The target is a putative sugar diacid recognition domain-containing protein from bacteria.

Target sequence: MAGWHLDTKMAQDIVARTMRIIDTNINVMDARGRIIGSGDRERIGELHEGALLVLSQGRVVDIDDAVARHLHGVRQGINLPLRLEGEIVGVIGLTGEPENLRKYGELVCMTAET

Starting nanobody (VHH) sequence: QVQLQESGGGLVQAGGSLRLSCAASGYTYSIFKTGWYRQAPGKEREFVAAILFNGITRYADSVKGRFTISRDNAKNTVYLQMNSLKPEDTAVYYCAALGTSPKPKVYWGQGTQVTVSS

Predicted structure:
Amino acid sequence: MAGWHLDTKMAQDIVARTMRIIDTNINVMDARGRIIGSGDRERIGELHEGALLVLSQGRVVDIDDAVARHLHGVRQGINLPLRLEGEIVGVIGLTGEPENLRKYGELVCMTAET
Amino acid sequence: QVQLQESGGGLVQAGGSLRLSCAASGYTYSIFKTGWYRQAPGKEREFVAAILFNGITRYADSVKGRFTISRDNAKNTVYLQMNSLKPEDTAVYYCAALGTSPKPKVYWGQGTQVTVSS
Repeated sequence: MAGWHLDTKMAQDIVARTMRIIDTNINVMDARGRIIGSGDRERIGELHEGALLVLSQGRVVDIDDAVARHLHGVRQGINLPLRLEGEIVGVIGLTGEPENLRKYGELVCMTAET
Repeated sequence: QVQLQESGGGLVQAGGSLRLSCAASGYTYSIFKTGWYRQAPGKEREFVAAILFNGITRYADSVKGRFTISRDNAKNTVYLQMNSLKPEDTAVYYCAALGTSPKPKVYWGQGTQVTVSS
């Protein structure tokens, strides 16, 4: 409860499980917006400003290509809060066109949060 | 619904300093990030510096240590202090803001010319 946090091992497990279902890169960010899991492991440790958007807004954020160019560490996609007991503990980012990814967003959150 | 007005550009000798200002109006409380980009003639626009709503700053490698971005929330203004200017800093400098409401969108200023002479 009070000790639970999203760590790098959990984040990579989420990435691995989700990428078996969806053929696109998945990033998992901690509550400070740092990538702690990714299908592209070179990105781990980078700041993801799309995650900061989700954390500041408390909601799902669609990021089109035009906006992504002005956000550090962000490609076109959809970014979703990961919740534990009502608290946002991290962010999961799906890379690709947001219109195509919307239906997967809810499924991915359910999968990651179990 | 964010408008941006740059000011402070001009002609300066190499080694000199300038401070650019970007005054924001409209829905300024929705601004997530404000940054500076620059474009020299015949080149692509490039990132210079940015400041996020929470105070995190980022800089292009070519300007680190020489340029400082800051914000005065009371004035809705972001500043770019440019020190130790070099001829290769010559460009039109654009302020850009990412607003979040109703959805993410980038707003641009008109640009201000900075010319650094040898």

All structures and outcomes described here are computed predictions, and none comes from a binding experiment.

The first candidate mutates the binder's Phe32 to Leu, Leu52 to Phe and Phe53 to Leu, and is predicted to bind far more loosely than the starting sequence, which remains the working design. Originally, Phe32 in CDR1 lies against a hydrophobic patch formed by target Leu52, Leu53 and Leu71. In CDR2, binder Leu52 touches target Glu49, and binder Phe53 touches target Ser56. The mutant cannot be placed reliably on the target. A leucine at position 32 may cover the patch less well than a ring, but the mutations cannot be judged separately.

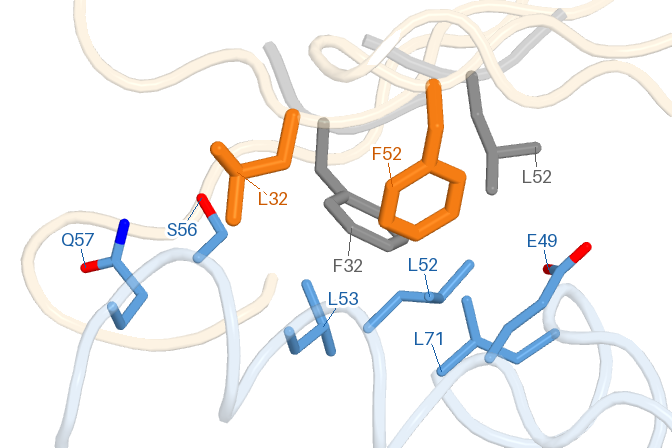
Phe32 to Leu and Leu52 to Phe near target Glu49, Leu52, Leu53 and Leu71, with old side chains in gray, new ones in orange and target residues in blue. Each close-up shows one of several predicted models, with close polar atoms joined by dashes; the text goes by what most predictions agree on, which may be fewer bonds.

Placing Phe32 to Tyr, Lys33 to Asp and Thr100 to Ile in the working design shifts predicted binding very unfavorably. Lys33 in CDR1 ordinarily forms a salt bridge with target Glu49 and a hydrogen bond to the backbone of target His70, while Thr100 in CDR3 rests on target Gln57. No dependable binding geometry emerges for this candidate. Aspartate would put a negative charge beside Glu49, and tyrosine would bring a hydroxyl to the leucine patch, so either could contribute.

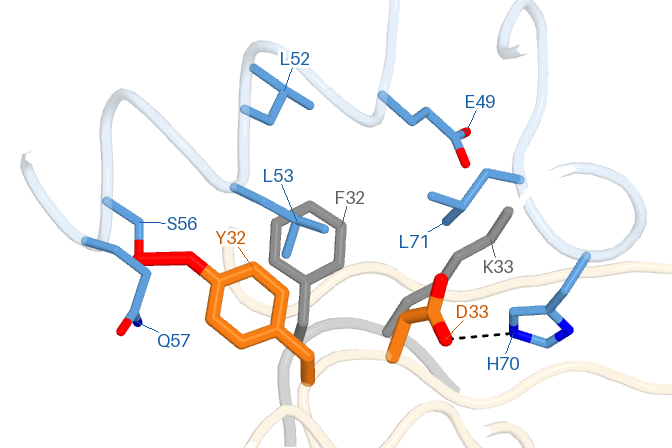
Phe32 to Tyr and Lys33 to Asp, with target Glu49, Leu52, Leu53, His70 and Leu71.

For the Pro102 to Asp variant, the modelled strength of binding stays about the same. The CDR3 proline only grazes target Arg59, whereas the aspartate makes a main-chain hydrogen bond with the backbone of target Asp62. Nearby, binder Leu98, Ser101 and Lys103 gain contacts with target Leu53, Gln57 and Asp62, respectively, while binder Thr100 and Pro104 lose theirs with Gln57 and Val67. Gains and losses appear to cancel, and the mutation is not kept.

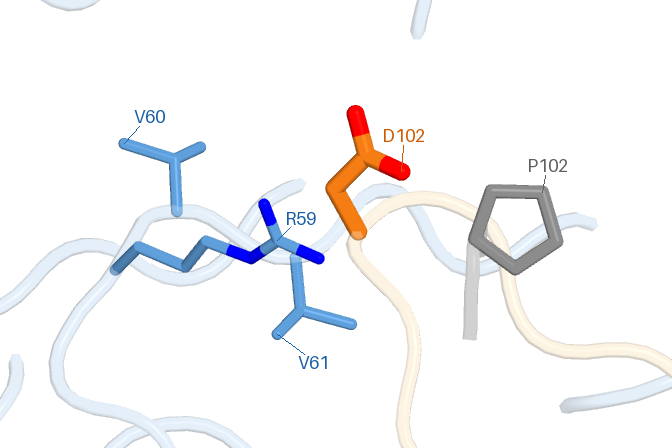
Pro102 to Asp near target Arg59, Val60 and Val61, with the old binder laid onto the new pose.

The complex with a binder bearing Lys33 to Leu, Phe53 to Asn and Pro104 to Leu is predicted to be about as tight as with the working design. Binder Leu33 cannot make the lysine's salt bridge or hydrogen bond, and Asn53 hardly reaches target Ser56. However, binder Arg58 gives up its hydrogen bond to target His72 and takes over the lysine's partners, Glu49 and the His70 backbone. In CDR3, Leu104 extends the proline's contact with target Val67 to Leu53 and Val61. These gains may offset the losses, and the working design is unchanged.

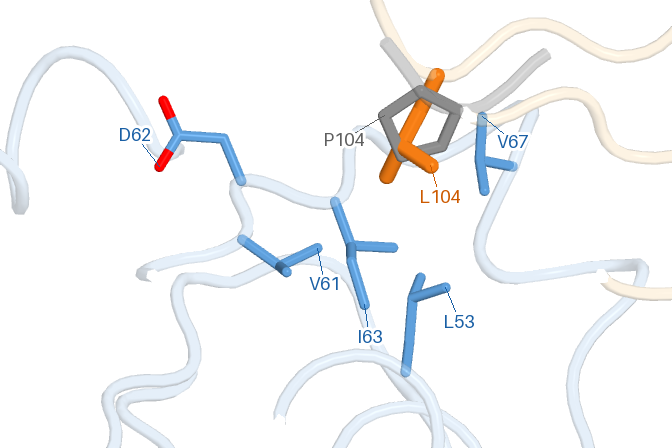
Pro104 to Leu, with target Leu53, Val61, Ile63 and Val67.

Under evaluation next are Phe32 to Tyr, Leu98 to Met and Pro104 to Arg, and the resulting binder is predicted to be much looser than the working design. The original residues all meet hydrophobic surface: Phe32 the leucine patch, Leu98 in CDR3 target Val67 and Leu71, and Pro104 target Val67. The new complex is too uncertain for its contacts to be read. A hydroxyl and a charged group plausibly suit this surface poorly, although no single mutation can be blamed.

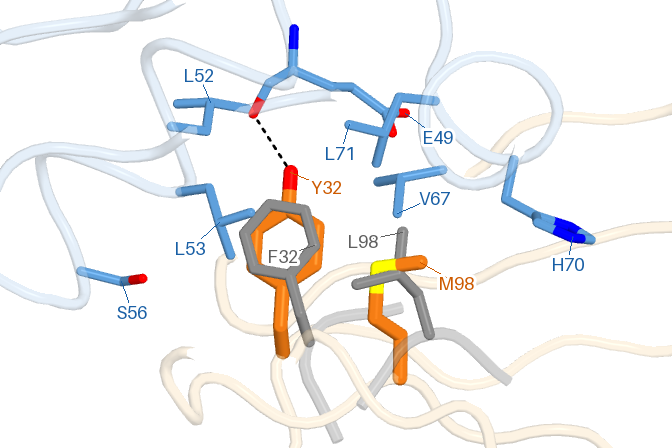
Phe32 to Tyr and Leu98 to Met, with target Leu52, Leu53, Val67 and Leu71.

Gly99 to Leu, when placed in the working design, leaves predicted binding about where it was. Neither residue makes a consistent contact with the target from this CDR3 position, which probably explains why the added bulk matters so little. The working design keeps its glycine.

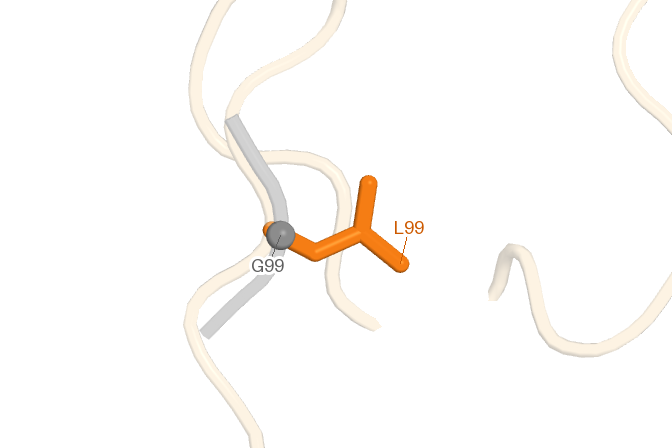
Gly99 to Leu, with no target residue close enough to be drawn.

For the Leu52 to Arg variant, the computed strength of binding shrinks. The binder's leucine lies against target Glu49, and the arginine instead forms a salt bridge with it and touches target Leu52. Meanwhile, binder Lys33 loses its packing against Glu49, and Thr100 its packing against target Gln57. The arginine may crowd a glutamate that Lys33 already serves, so that an attractive charge pair costs more than it returns.

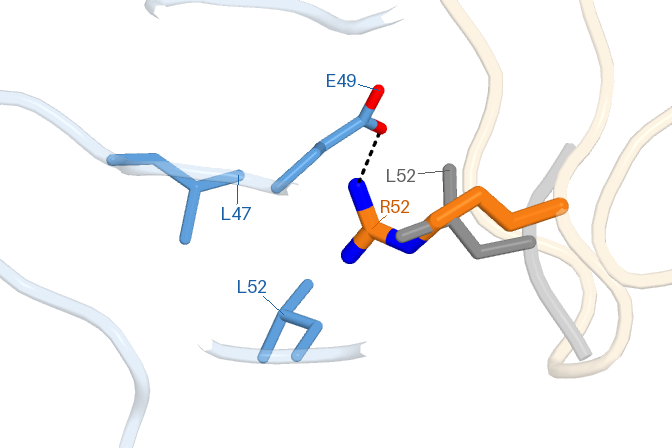
Binder Leu52 to Arg, with target Leu47, Glu49 and Leu52.

With Phe32 to Asn, Leu52 to His and Arg58 to Trp in the binder, the complex is expected to be looser than with the working design. Of the leucine patch, Asn32 reaches only target Leu53. Binder His52 touches target Leu52 instead of Glu49, and Trp58 in CDR2 spreads over target Leu47, Glu49 and His72 without the arginine's hydrogen bond. Binder Leu98 also parts from target Leu71, and Thr100 from Gln57. Poorer coverage of the leucines is a plausible cause, though it is not isolated here.

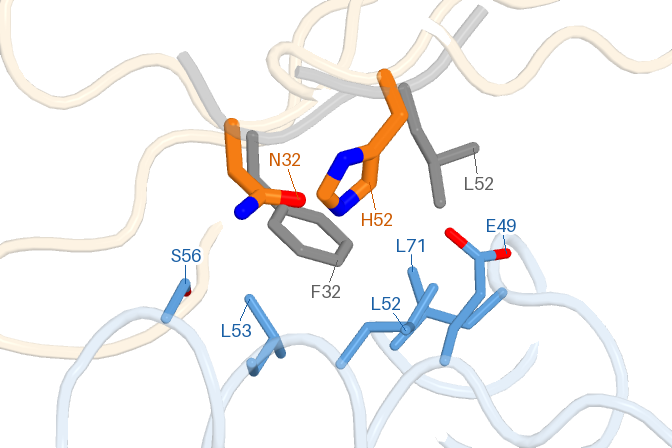
Phe32 to Asn and Leu52 to His, with target Glu49, Leu52, Leu53 and Leu71.

The next candidate combines Phe32 to Leu, Ile56 to Tyr and Arg58 to Gln, and is a far looser predicted binder than the working design. Beforehand, Ile56 in CDR2 only brushes target Leu47 and Leu52, and Arg58 hydrogen bonds to target His72. The mutant has no trustworthy placement for comparison. Loss of Phe32 is common to all the large setbacks so far, which suggests that its ring matters, although other mutations always accompany it.

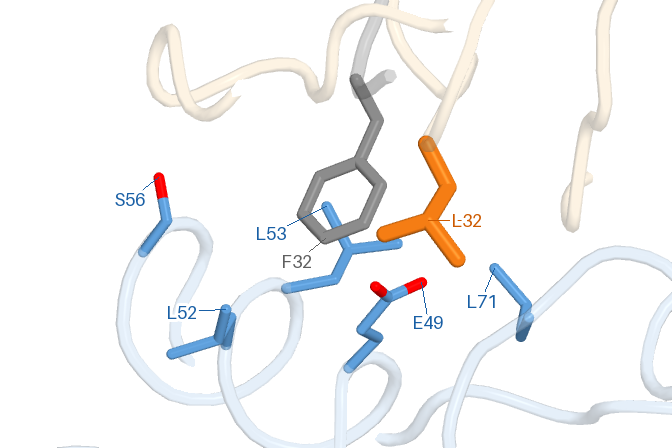
Phe32 to Leu, with target Leu52, Leu53 and Leu71.

Introducing Arg58 to Asn alone leaves modelled binding essentially unmoved. The shorter side chain gives up both the hydrogen bond and the packing with target His72, and only skims target Glu49. The His72 contact therefore seems dispensable, but the mutation offers no advantage and is not adopted.

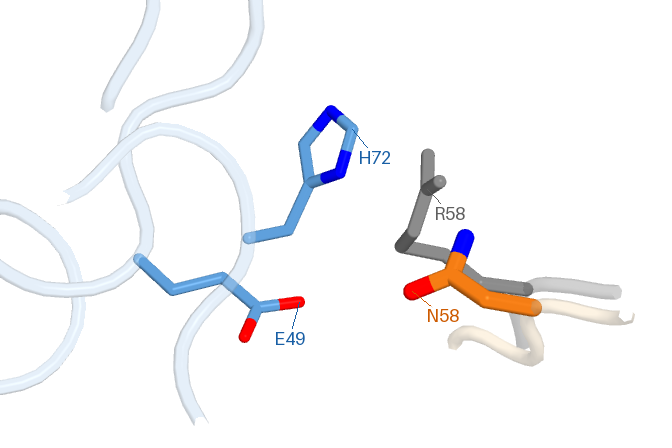
Arg58 to Asn, with target Glu49 and His72.

For the variant with only Pro104 to Leu, the predicted strength of binding grows. Proline touches target Val67, whereas leucine also reaches target Leu53, probably burying more of the hydrophobic surface these helical residues present. The result suggests that the mutations at binder positions 33 and 53 together masked this benefit earlier. Leu104 enters the working design.

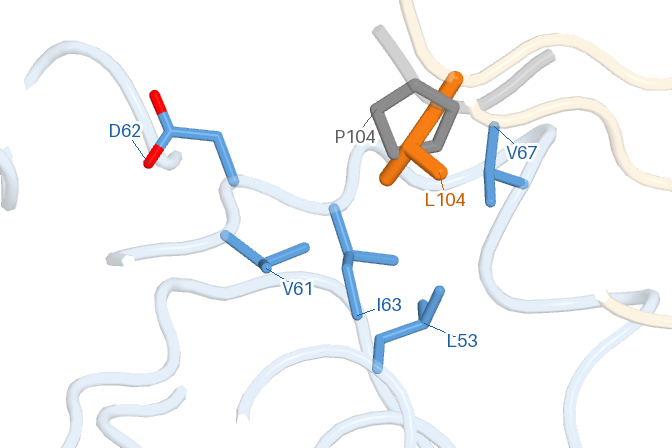
Pro104 to Leu, with target Leu53, Val61, Ile63 and Val67.

The complex formed by the target and the binder bearing Leu98 to Ile is predicted to be tighter than with the updated working design. Leucine contacts target Val67 and Leu71. Isoleucine keeps Leu71 and meets His70, while binder Val106 takes up the contact with Val67. Because the isomers match in size and are similarly nonpolar, the gain probably reflects shape, with branching nearer the backbone fitting this site better. Ile98 is carried forward alongside Leu104.

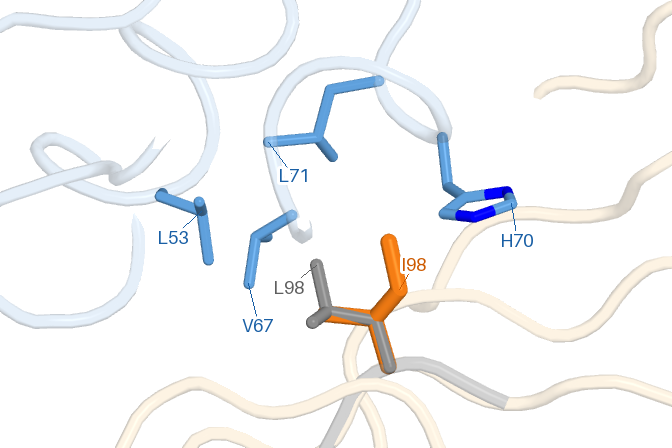
Leu98 to Ile, with target Leu53, Val67, His70 and Leu71.

Leu104 to Ala is evaluated next, and the resulting binder is computed to be looser than the working design. In that design, Leu104 nestles against target Leu53, Ile63 and Val67. Alanine loses this packing and forms a backbone hydrogen bond with target Asp62. Binder Thr100 gains a backbone hydrogen bond to target Gln57, and Pro102 gains contacts with Arg59 and Asp62. These additions apparently cannot replace a well-buried hydrophobic side chain.

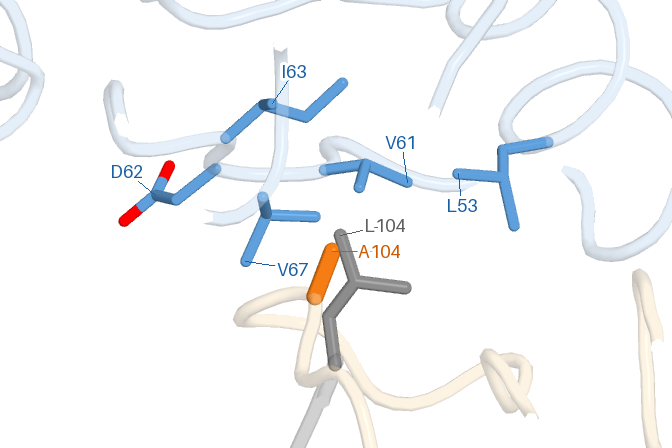
Leu104 to Ala, with target Leu53, Asp62, Ile63 and Val67.

Phe53 to Tyr, when placed in the working design, makes little difference to predicted binding. Either ring lies against target Ser56, and the added hydroxyl finds no new partner. The position appears to accept both aromatic residues, and phenylalanine stays.

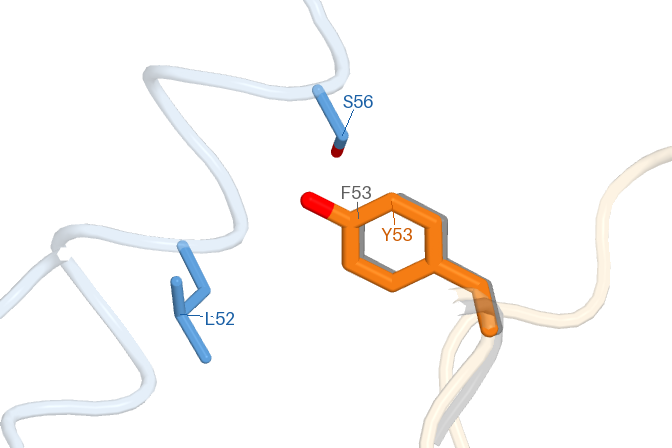
Phe53 to Tyr, with target Leu52 and Ser56.

For the Leu104 to Ser variant, the expected strength of binding declines. Serine still touches target Val67 and hydrogen bonds to the backbone of target Asp62 through both its main chain and its hydroxyl, but it no longer reaches Leu53 or Ile63. Binder Thr100 picks up contacts with target Leu53 and Arg59, and Pro102 with Arg59. As with alanine, new polar bonds seem a poor exchange for nonpolar bulk, and Leu104 is retained.

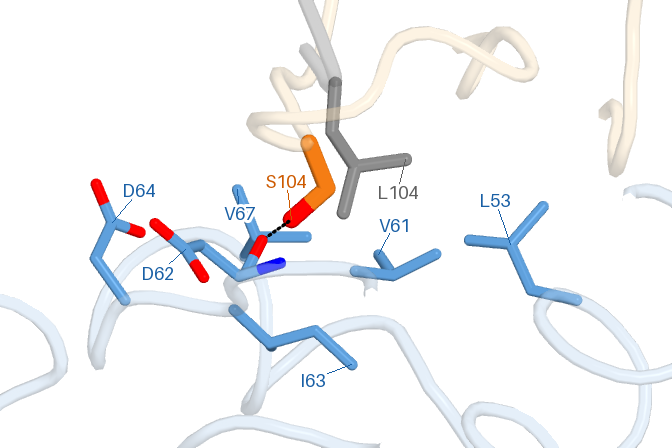
Leu104 to Ser, with target Leu53, Asp62, Ile63 and Val67.

A binder bearing Gly99 to Leu, Ser101 to Glu and Pro102 to Asp is predicted to form a tighter complex than the working design does. None of the replaced CDR3 residues holds a stable contact in that design. Now Asp102 forms a salt bridge with target Arg59, and Glu101 and Thr100 make backbone hydrogen bonds to the same residue. Leu99 has no regular partner, and framework Tyr37 loses a hydrogen bond to target His70. An acidic loop plausibly suits the positive arginine. However, Leu99 and Asp102 were each neutral in the starting design, so the gain may depend on Glu101, on the combination or on the neighboring Ile98 and Leu104. All three mutations are kept.

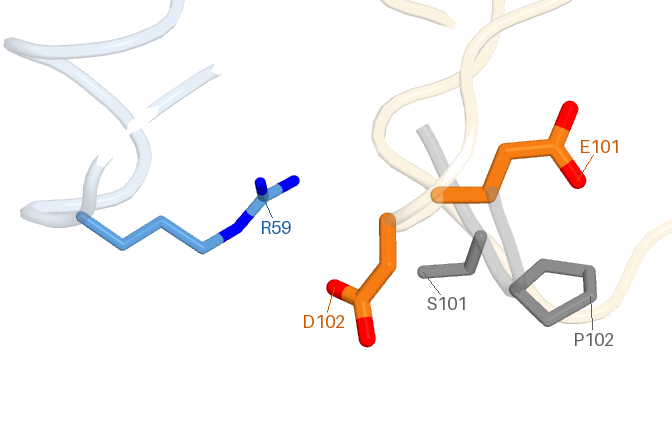
Pro102 to Asp and Ser101 to Glu near target Arg59, with the old binder laid onto the new pose.

The reversion of Ile98 to Leu is then evaluated, and it gives a far looser predicted binder than the working design. Leucine keeps target Leu71 but loses His70. Binder Tyr37 trades its packing against His70 for a hydrogen bond, Lys33 loses its packing against target Glu49, and Thr100 loses its backbone bond to target Arg59. The spread of these changes suggests that isoleucine helps seat the wider interface, and Ile98 remains.

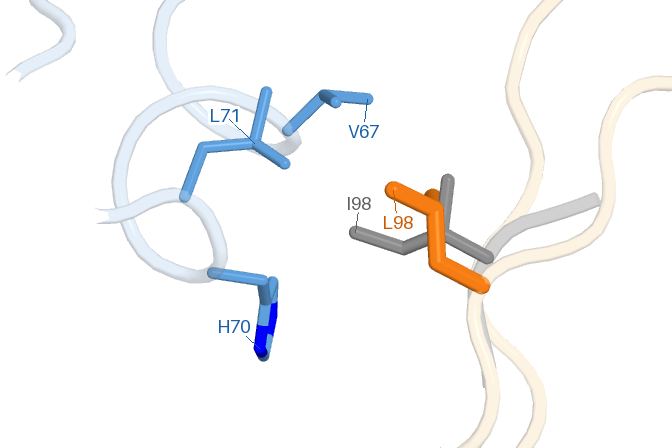
Ile98 to Leu, with target Val67, His70 and Leu71.

The best design overall carries Leu98 to Ile, Gly99 to Leu, Ser101 to Glu, Pro102 to Asp and Pro104 to Leu, all in CDR3. Its interface is modelled with confidence, and it is predicted to bind far better than the starting nanobody.

Final sequence, with positions numbered sequentially as throughout: QVQLQESGGGLVQAGGSLRLSCAASGYTYSIFKTGWYRQAPGKEREFVAAILFNGITRYADSVKGRFTISRDNAKNTVYLQMNSLKPEDTAVYYCAAILTEDKLKVYWGQGTQVTVSS

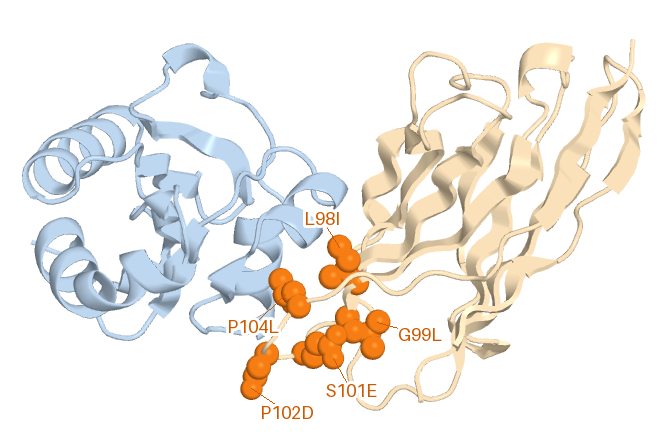
The whole final complex, with the target in pale blue, the binder in pale orange and the side chains that differ from the start as orange spheres.

Against this target, the predictions favor a binder that covers the hydrophobic surface of target Leu52, Leu53, Val67 and Leu71 with well-fitted nonpolar side chains. The clearest preferences are for the beta-branched isoleucine at binder position 98 and a bulky aliphatic residue such as leucine at 104. Phenylalanine at 32 is also favored, though only on the evidence of combined mutations. Binder Tyr37, Val106 and Trp108 join Ile98 around target His70.

Around this core, the predictions favor complementary charge, with Lys33 facing target Glu49 and acidic residues at 101 and 102 near target Arg59. Binder positions 53, 58 and 99 tolerate the single substitutions tried. The changes to avoid are replacing Phe32, returning to leucine at 98, adding arginine at binder position 52, trading the bulk at 104 for hydrogen bonds and, less certainly, placing an acid at 33.